Mutating a nanobody against a Moraxella GPW/gp25 family protein

The target was a GPW/gp25 family protein from Moraxella, possibly one domain of it: MISRHDGQVMSHIDQIRQSITDILTTPVGSRVMRRDYGSLLPELIDRPIDDVLILQAYSAIYTALLRWENRVIIEAISIGQVKQGILEVRLYAHLAEFGVDGVLDVGVALS

The starting binder was a nanobody, numbered sequentially rather than by antibody convention: QVQLVESGGGLVQPGRSLRLSCAASGYTVSLYETAWYRQAPGKQRELVASIFAIGKPLYADSVKGRFTISRDNGKNTVYLQMNSLKPEDTAVYYCNVNNSDYWGQGTQVTVSS

Computed backbone of the complex, before any changes:
């Protein structure tokens, strides 16, 4: 059983993962109160998968997280193949609030 | 469709060097993560090094400073340069793309006097 202190760290990491998921799956312009929030990634996923698309996906992910999720410093990004309508993204990041490095896995659903 | 062929293993004395090769087809090595893993008898497979499309390579603490991962985009090949080899580096070395479940036969590295 996780102690309250151990659970606090895991809860914050889960919050960051949820924030990243929300950013990457929210199309830019889709939020009424914050039109620049989100990423261009949803627009890319509707197109055929090729090397150009993958390069554009890296750029969309990196720029969106730099802008909207400042609790992490992205050190590397790995994009997996699409499985069952989900693009898997693995982020290698420094978690500034905790002073540790971590790996965050995020699934981005294709619309 | 993805194929990864490991080569370059062998028997060497401590302190010597080897370069492992991971010849890839079916994907572009500059756009995807490629990693080297190793597995010694009776132990779990462990990450040795990763090279990414974006970001600096990652190394296990036990090999940092001695091993270098690199790639040749023209040959679509990823390398592991292993310097200052120690007996503890003895293992079968595998390359893997995008943390897939696909594993080949690997290449044996044995460091012994």
């Amino acid at each position: 059983m996780i102690s309250r202190h151990d659970g606090q760290v895991m809860s914050h990491i889960d919050q960051i993962r949820q924030s990243i998921t929300d950013i990457l799956t929210t199309p830019v312009g889709s939020r009424v109160m914050r039109r620049d929030y989100g990423s261009l990634l949803p627009e890319l996923i509707d197109r055929p998968i090729d090397d150009v698309l993958i390069l554009q996906a890296y750029s969309a992910i990196y720029t969106a997280l730099l802008r909207w999720e400042n609790r992490v410093i992205i050190e590397a990004i790995s994009i997996g193949q699409v499985k069952q309508g989900i693009l898997e993204v693995r982020l290698y990041a420094h978690l500034a609030e905790f002073g540790v490095d971590g790996v965050l896995d995020v699934g981005v659903a294709l619309s | 469709q993805v194929q990864l062929v490991e080569s370059g293993g062998g028997l060497v004395q401590p302190g010597r060097s080897l370069r492992l090769s991971c010849a890839a087809s079916g994907y572009t090595v500059s756009l995807y993560e490629t990693a080297w893993y190793r597995q010694a008898p009776g132990k779990q497979r462990e990450l040795v090094a990763s090279i990414f499309a974006i970001g600096k390579p990652l190394y296990a603490d036990s090999v940092k400073g001695r091993f270098t991962i690199s790639r040749d985009n023209g040959k679509n090949t990823v390398y592991l340069q292993m310097n200052s080899l120690k007996p503890e580096d003895t293992a079968v070395y595998y390359c893997n793309v995008n943390n897939s479940d696909y594993w080949g036969q690997g290449t044996q590295v044995t460091v012994s006097s």

All structures and effects on binding were predicted from computer models, and none was measured.

Trial 1 made V29I+A53R. The binder's Val29, in CDR1, had no consistent contact, while Ala53, in CDR2, lay against target Tyr58. Relative to the starting design, predicted binding was about unchanged, so that design remained the incumbent. Ile29 found no partner, and Arg53 still met Tyr58. In a shifted pose, binder Tyr32 hydrogen-bonded to target Asp51 and binder Glu33 paired with target Arg90, but losses elsewhere may have offset these gains.

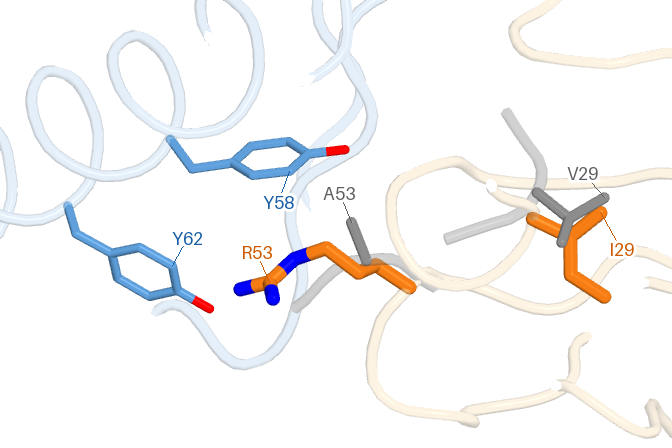
V29I+A53R, with old side chains in gray, new ones in orange, and target Tyr58 and Tyr62 in blue. In every panel, a dashed line is a polar contact in that particular model; a bond that most other predictions lack is treated as absent in the text.

Trial 2 made L31R+F52Y. Binder Leu31 rested on target Asp51 and made a backbone hydrogen bond to target Tyr58, while Phe52 covered target Ala76 and Tyr92. The predicted effect on binding was strongly unfavorable. The variant could not be placed reliably, so neither the added charge nor the added hydroxyl could be singled out.

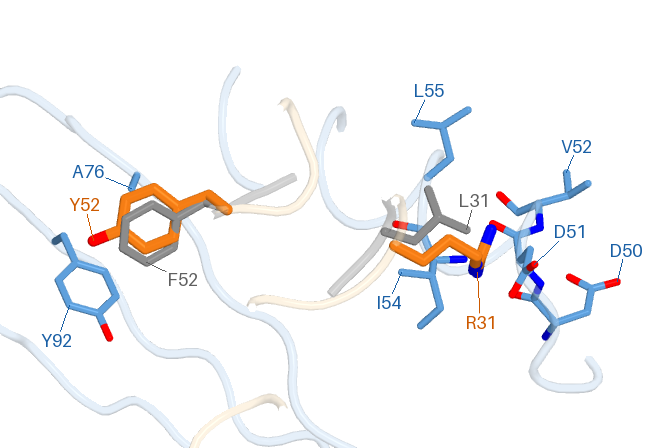
L31R+F52Y overlaid on the earlier pose, near target Asp51, Leu55, Ala76 and Tyr92.

Trial 3, L31V+G55I, changed the same leucine along with Gly55, which grazed target Glu75 and Ala76. The variant's predicted affinity sank far below the incumbent's, and no dependable pose emerged. Valine may have been too short, or CDR2 may have needed the flexibility of glycine.

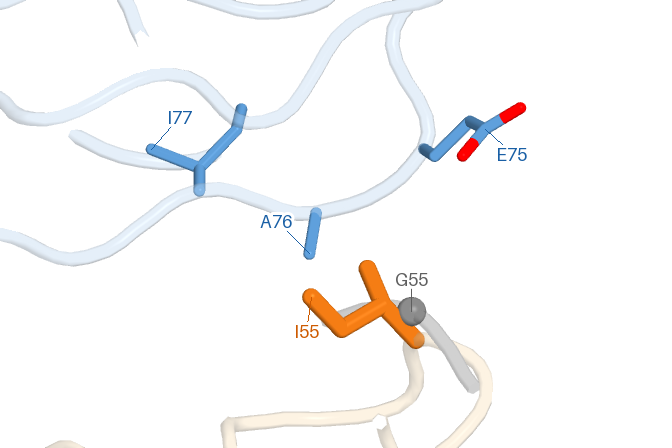
G55I overlaid on the earlier pose, near target Glu75, Ala76 and Ile77.

Trial 4, A53S, added a hydroxyl to the side chain facing target Tyr58. Predicted binding improved, and the variant became the incumbent. Ser53 kept that contact, and binder Phe52 reached target Ile77. Binder Tyr32 bonded to target Asp51, Glu33 traded target Tyr92 for a salt bridge with Arg90, and binder Ile54 left Tyr58. Serine may have let the loops settle better, although similar rearrangements had brought no gain in trial 1.

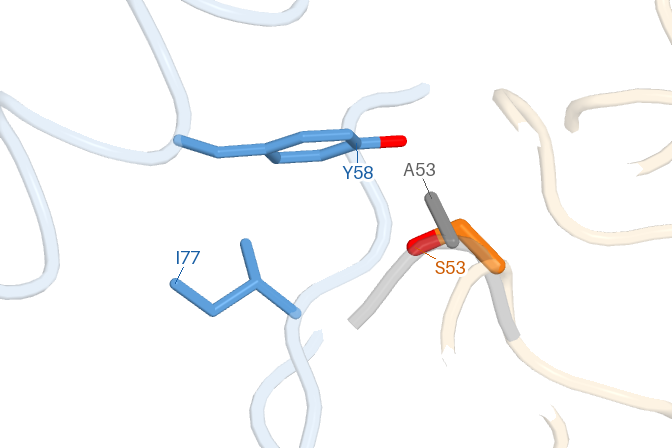
A53S beside target Tyr58 and Ile77.

Trial 5 made Y32T+D101N. Binder Tyr32 bonded to target Asp51 and leaned on target Ile54, while Asp101, in CDR3, brushed target Lys83. The computed effect was strongly unfavorable. Thr32 kept the nonpolar contact but lost the hydrogen bond, and Asn101 remained peripheral. The pose moved, drawing binder Phe52 off target Ile77 and Ser78. Threonine probably could not carry its hydroxyl as far as tyrosine had.

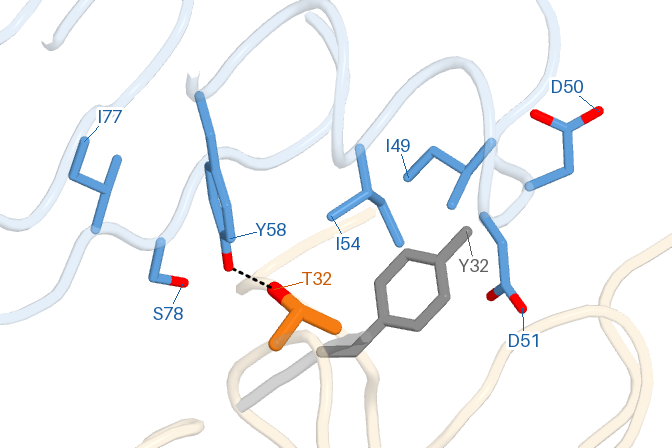
Y32T near target Asp50, Asp51, Ile54 and Tyr58.

Trial 6, T28S, removed a methyl group from binder Thr28, which hydrogen-bonded to target Asp51. Expected affinity stayed about level with the incumbent's, and threonine was retained. Ser28 made no lasting contact, suggesting that this bond contributed little.

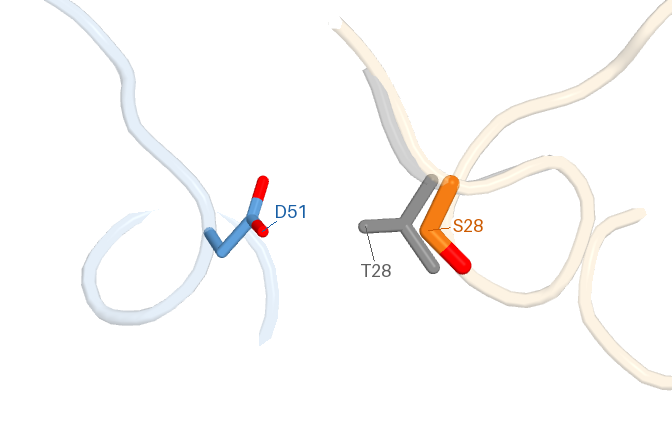
T28S beside target Asp51.

Trial 7, L31Q, replaced the leucine that now lay against target Asp51 and Leu55. Relative to the incumbent, predicted binding deteriorated sharply, with no trustworthy pose. This single mutation isolated the importance of Leu31: a polar amide was probably a poor substitute for hydrocarbon beside the target's helical Leu55.

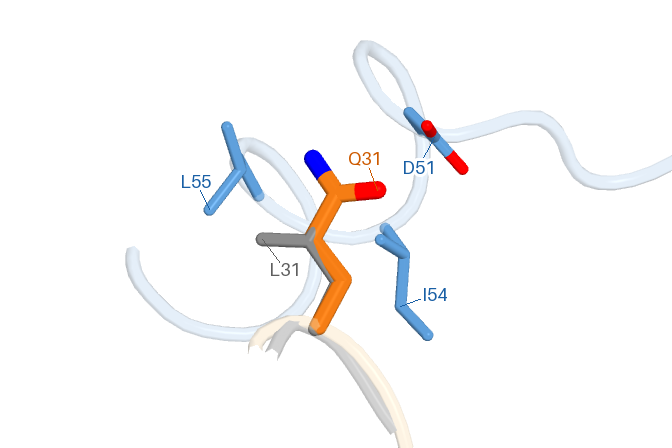
L31Q overlaid on the earlier pose, near target Asp51, Ile54 and Leu55.

Trial 8 made I54V+K56I. Binder Ile54 skimmed target Glu75, while Lys56 formed a salt bridge with that glutamate and rested on target Tyr92. The predicted effect was favorable, and both mutations were carried forward. Val54 settled on target Ala76, and Ile56 lay against Glu75 and Tyr92. Closer packing on the target's strands may have outweighed the lost, probably exposed, salt bridge, but neither mutation was tested alone.

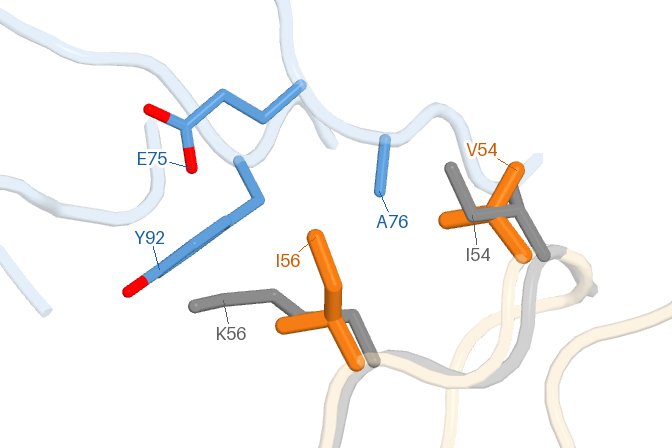
I54V+K56I beside target Glu75, Ala76 and Tyr92.

Trial 9, T28K+I56K, replaced the threonine bonded to target Asp51 and the isoleucine against target Glu75 and Tyr92. Modelled affinity fell far below the incumbent's. Lys28 formed a salt bridge with Asp51, but binder Tyr32 lost its hydrogen bonds to that residue, and Lys56 made only a backbone bond to Glu75. The new charge pair may have displaced more useful interactions, with lost packing at position 56 adding to the cost.

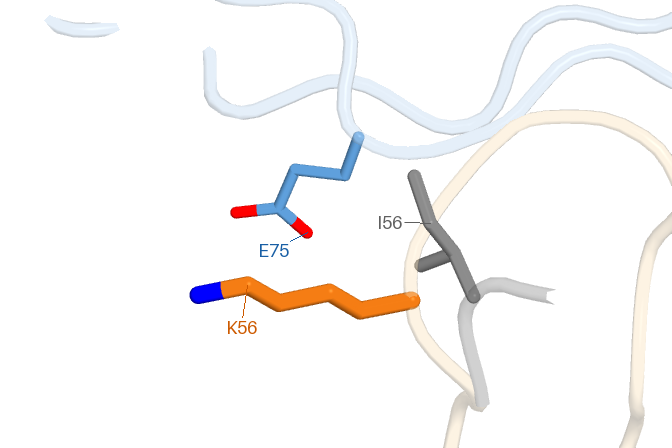
I56K beside target Glu75, with the old binder overlaid on the new pose.

Trial 10, V54F+I56K, changed the same isoleucine along with the valine on target Ala76. Predicted binding deteriorated greatly. Phe54 touched target Tyr58, Tyr62, Ala76 and Ile77, yet Lys56 scarcely reached target Glu75. The pose shifted, breaking the bonds from binder Tyr32 and Glu33 to target Asp51 and Arg90. The large ring may have won its contacts at the expense of CDR1.

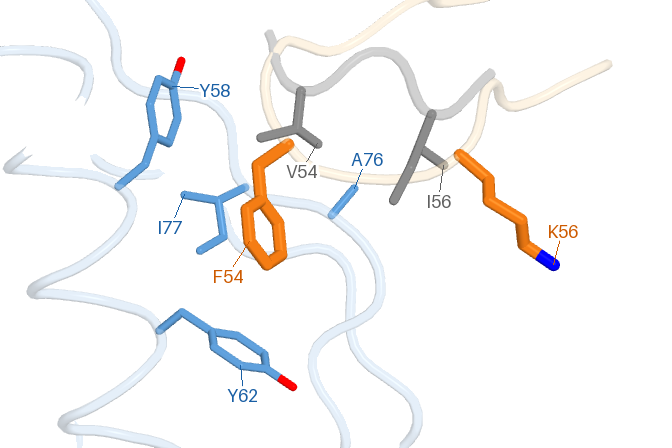
V54F+I56K near target Tyr58, Tyr62, Ala76 and Ile77, with the old binder overlaid on the new pose.

Trial 11 made E33Q+S100E. Binder Glu33 hydrogen-bonded to target Ser78 and paired with Arg90, while Ser100 lightly touched target Gln81. The computed effect was strongly unfavorable, and the pose was uncertain. Neutral glutamine cannot form a salt bridge, a plausible cause, although the new charge in CDR3 could also have mattered.

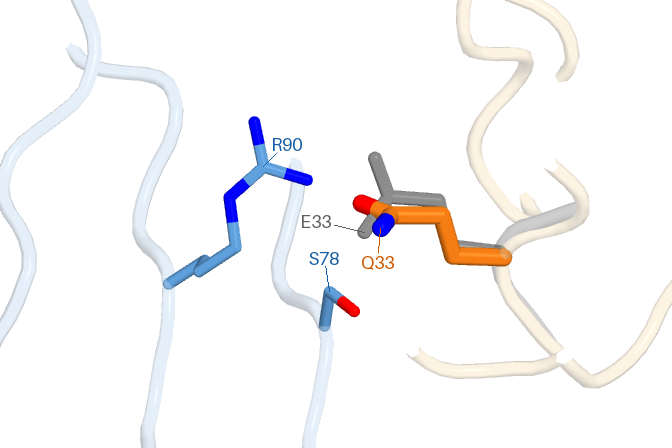
E33Q overlaid on the earlier pose, near target Ser78 and Arg90.

Trial 12, E33K+D101Y, replaced two binder carboxylates, then paired with target Arg90 and Lys83 respectively. Predicted affinity dropped far below the incumbent's, and no reliable complex emerged. Lys33 would have faced a like charge in Arg90, so repulsion may have compounded the removal of both salt bridges.

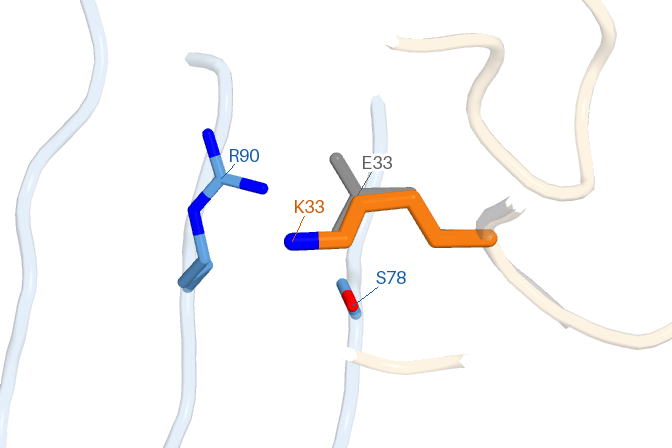
E33K overlaid on the earlier pose, near target Ser78 and Arg90.

Trial 13 made I56R+N99T. Binder Ile56 lay on target Glu75 and Tyr92, while Asn99 hardly reached target Glu88. Predicted binding improved, making this variant the incumbent. Arg56 formed a salt bridge with Glu75 while staying against Tyr92, and Thr99 met target Gly80. Arginine's flat, charged end suits both a carboxylate and an aromatic ring, though the gain could have come from either mutation.

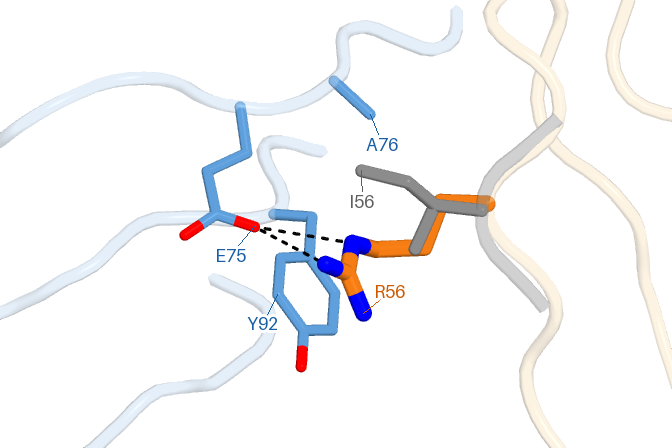
I56R beside target Glu75, Ala76 and Tyr92.

Trial 14, S53W+T99I, enlarged the binder residues resting on target Tyr58 and Gly80. The predicted effect was strongly unfavorable. Trp53 kept the Tyr58 contact and bonded to the backbone of target Ile77, but Ile99 made only glancing contacts, and binder Val54 left target Ala76. Added bulk at either site may have spoiled the close fit.

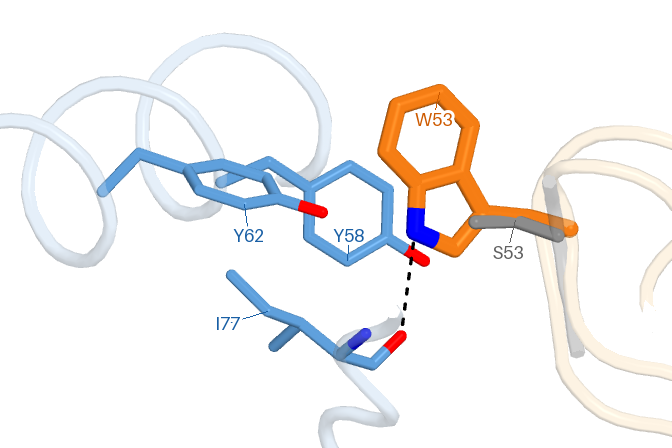
S53W beside target Tyr58, Tyr62 and Ile77.

Trial 15, S53Q+D101V, changed the same serine along with Asp101, now hydrogen-bonded to target Gln81. Expected affinity stayed roughly level, and the incumbent was kept. Gln53 touched target Tyr58 and bonded to the Ile77 backbone, Val101 rested on Gln81, and binder Thr99 left target Gly80. Gains and losses apparently balanced.

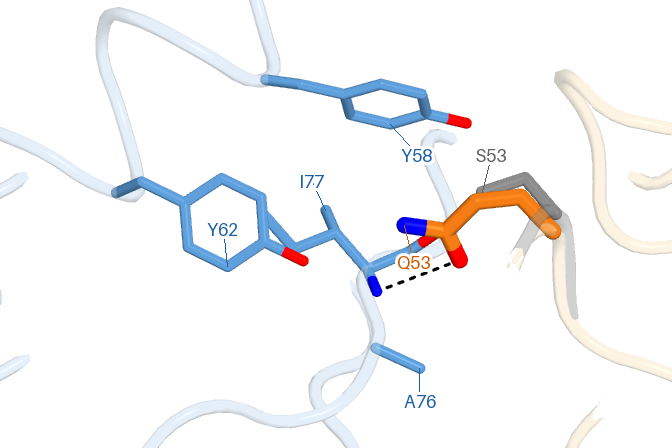
S53Q beside target Tyr58, Tyr62, Ala76 and Ile77.

Trial 16 made Y32V+S53K. Binder Tyr32 bonded to the backbone of target Asp50 and Asp51 and to the Asp51 side chain, and leaned on target Ile54; Ser53 faced target Tyr58. Predicted binding deteriorated severely, leaving no credible pose. Since position 53 had tolerated arginine and glutamine, the loss of tyrosine's ring and hydroxyl was the likelier cause.

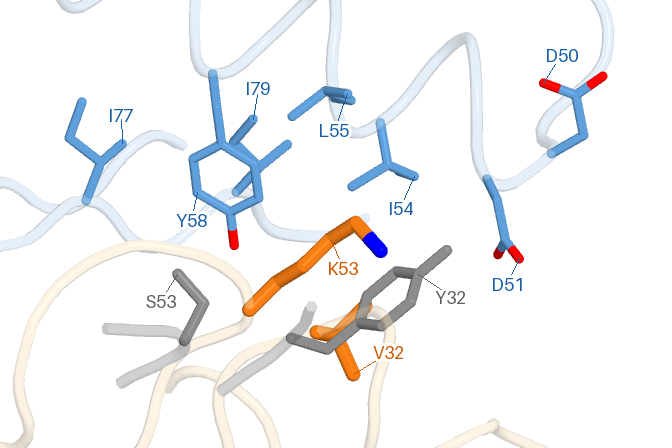
Y32V+S53K overlaid on the earlier pose, near target Asp50, Asp51, Ile54 and Tyr58.

Trial 17, L31Y+E33P, replaced the leucine on target Asp51 and Leu55 and the glutamate bonded to target Ser78 and Arg90. The computed effect was strongly unfavorable, and the binder's placement was unresolved. Tyrosine may have crowded the helix, while proline removed the charge and may have distorted CDR1.

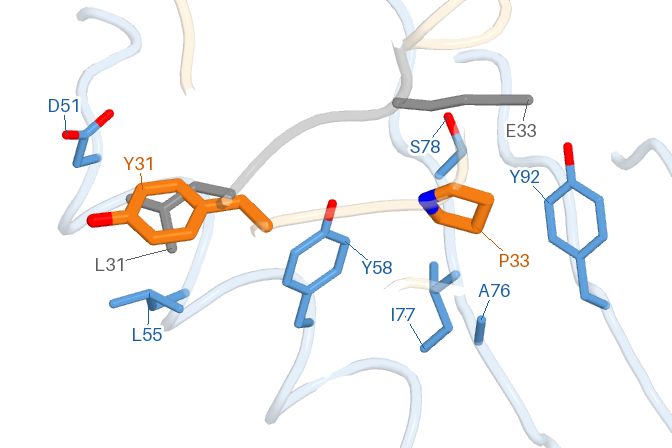
L31Y+E33P overlaid on the earlier pose, near target Asp51, Leu55, Ser78 and Tyr92.

The best design carried A53S+I54V+K56R+N99T and was predicted to bind far better than the starting nanobody, with a confidently modelled interface: QVQLVESGGGLVQPGRSLRLSCAASGYTVSLYETAWYRQAPGKQRELVASIFSVGRPLYADSVKGRFTISRDNGKNTVYLQMNSLKPEDTAVYYCNVNTSDYWGQGTQVTVSS

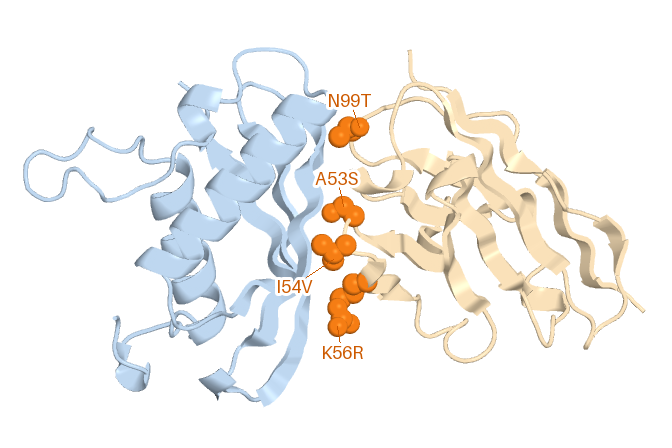
The final complex, with the target in pale blue, the binder in pale orange and the mutated side chains as orange spheres.

Against this target, the predictions favored keeping three CDR1 side chains: aliphatic Leu31 against target Asp51 and Leu55, aromatic Tyr32 with hydrogen bonds to target Asp50 and Asp51, and acidic Glu33 facing target Ser78 and Arg90. Every variant that altered one of them fared far worse, although only Leu31 was changed alone.

Along the target's strands, the favored binder laid aromatic Phe52 across target Ala76, Ile77, Ser78 and Tyr92, supported by its own Leu58 on Tyr92 and Asn98 bonded to target Ser78 and Ile79. It placed compact Ser53, Val54 and Thr99 against target Tyr58, Ala76 and Gly80, and Arg56 against both target Glu75 and Tyr92. Binder positions 28 and 101 tolerated some change. The predictions argued against removing the negative charge at 33, against polar replacements for Leu31 and, more tentatively, against large rings at 53 or 54. They also disfavored new contacts gained at the cost of the bonds made by Tyr32 and Glu33.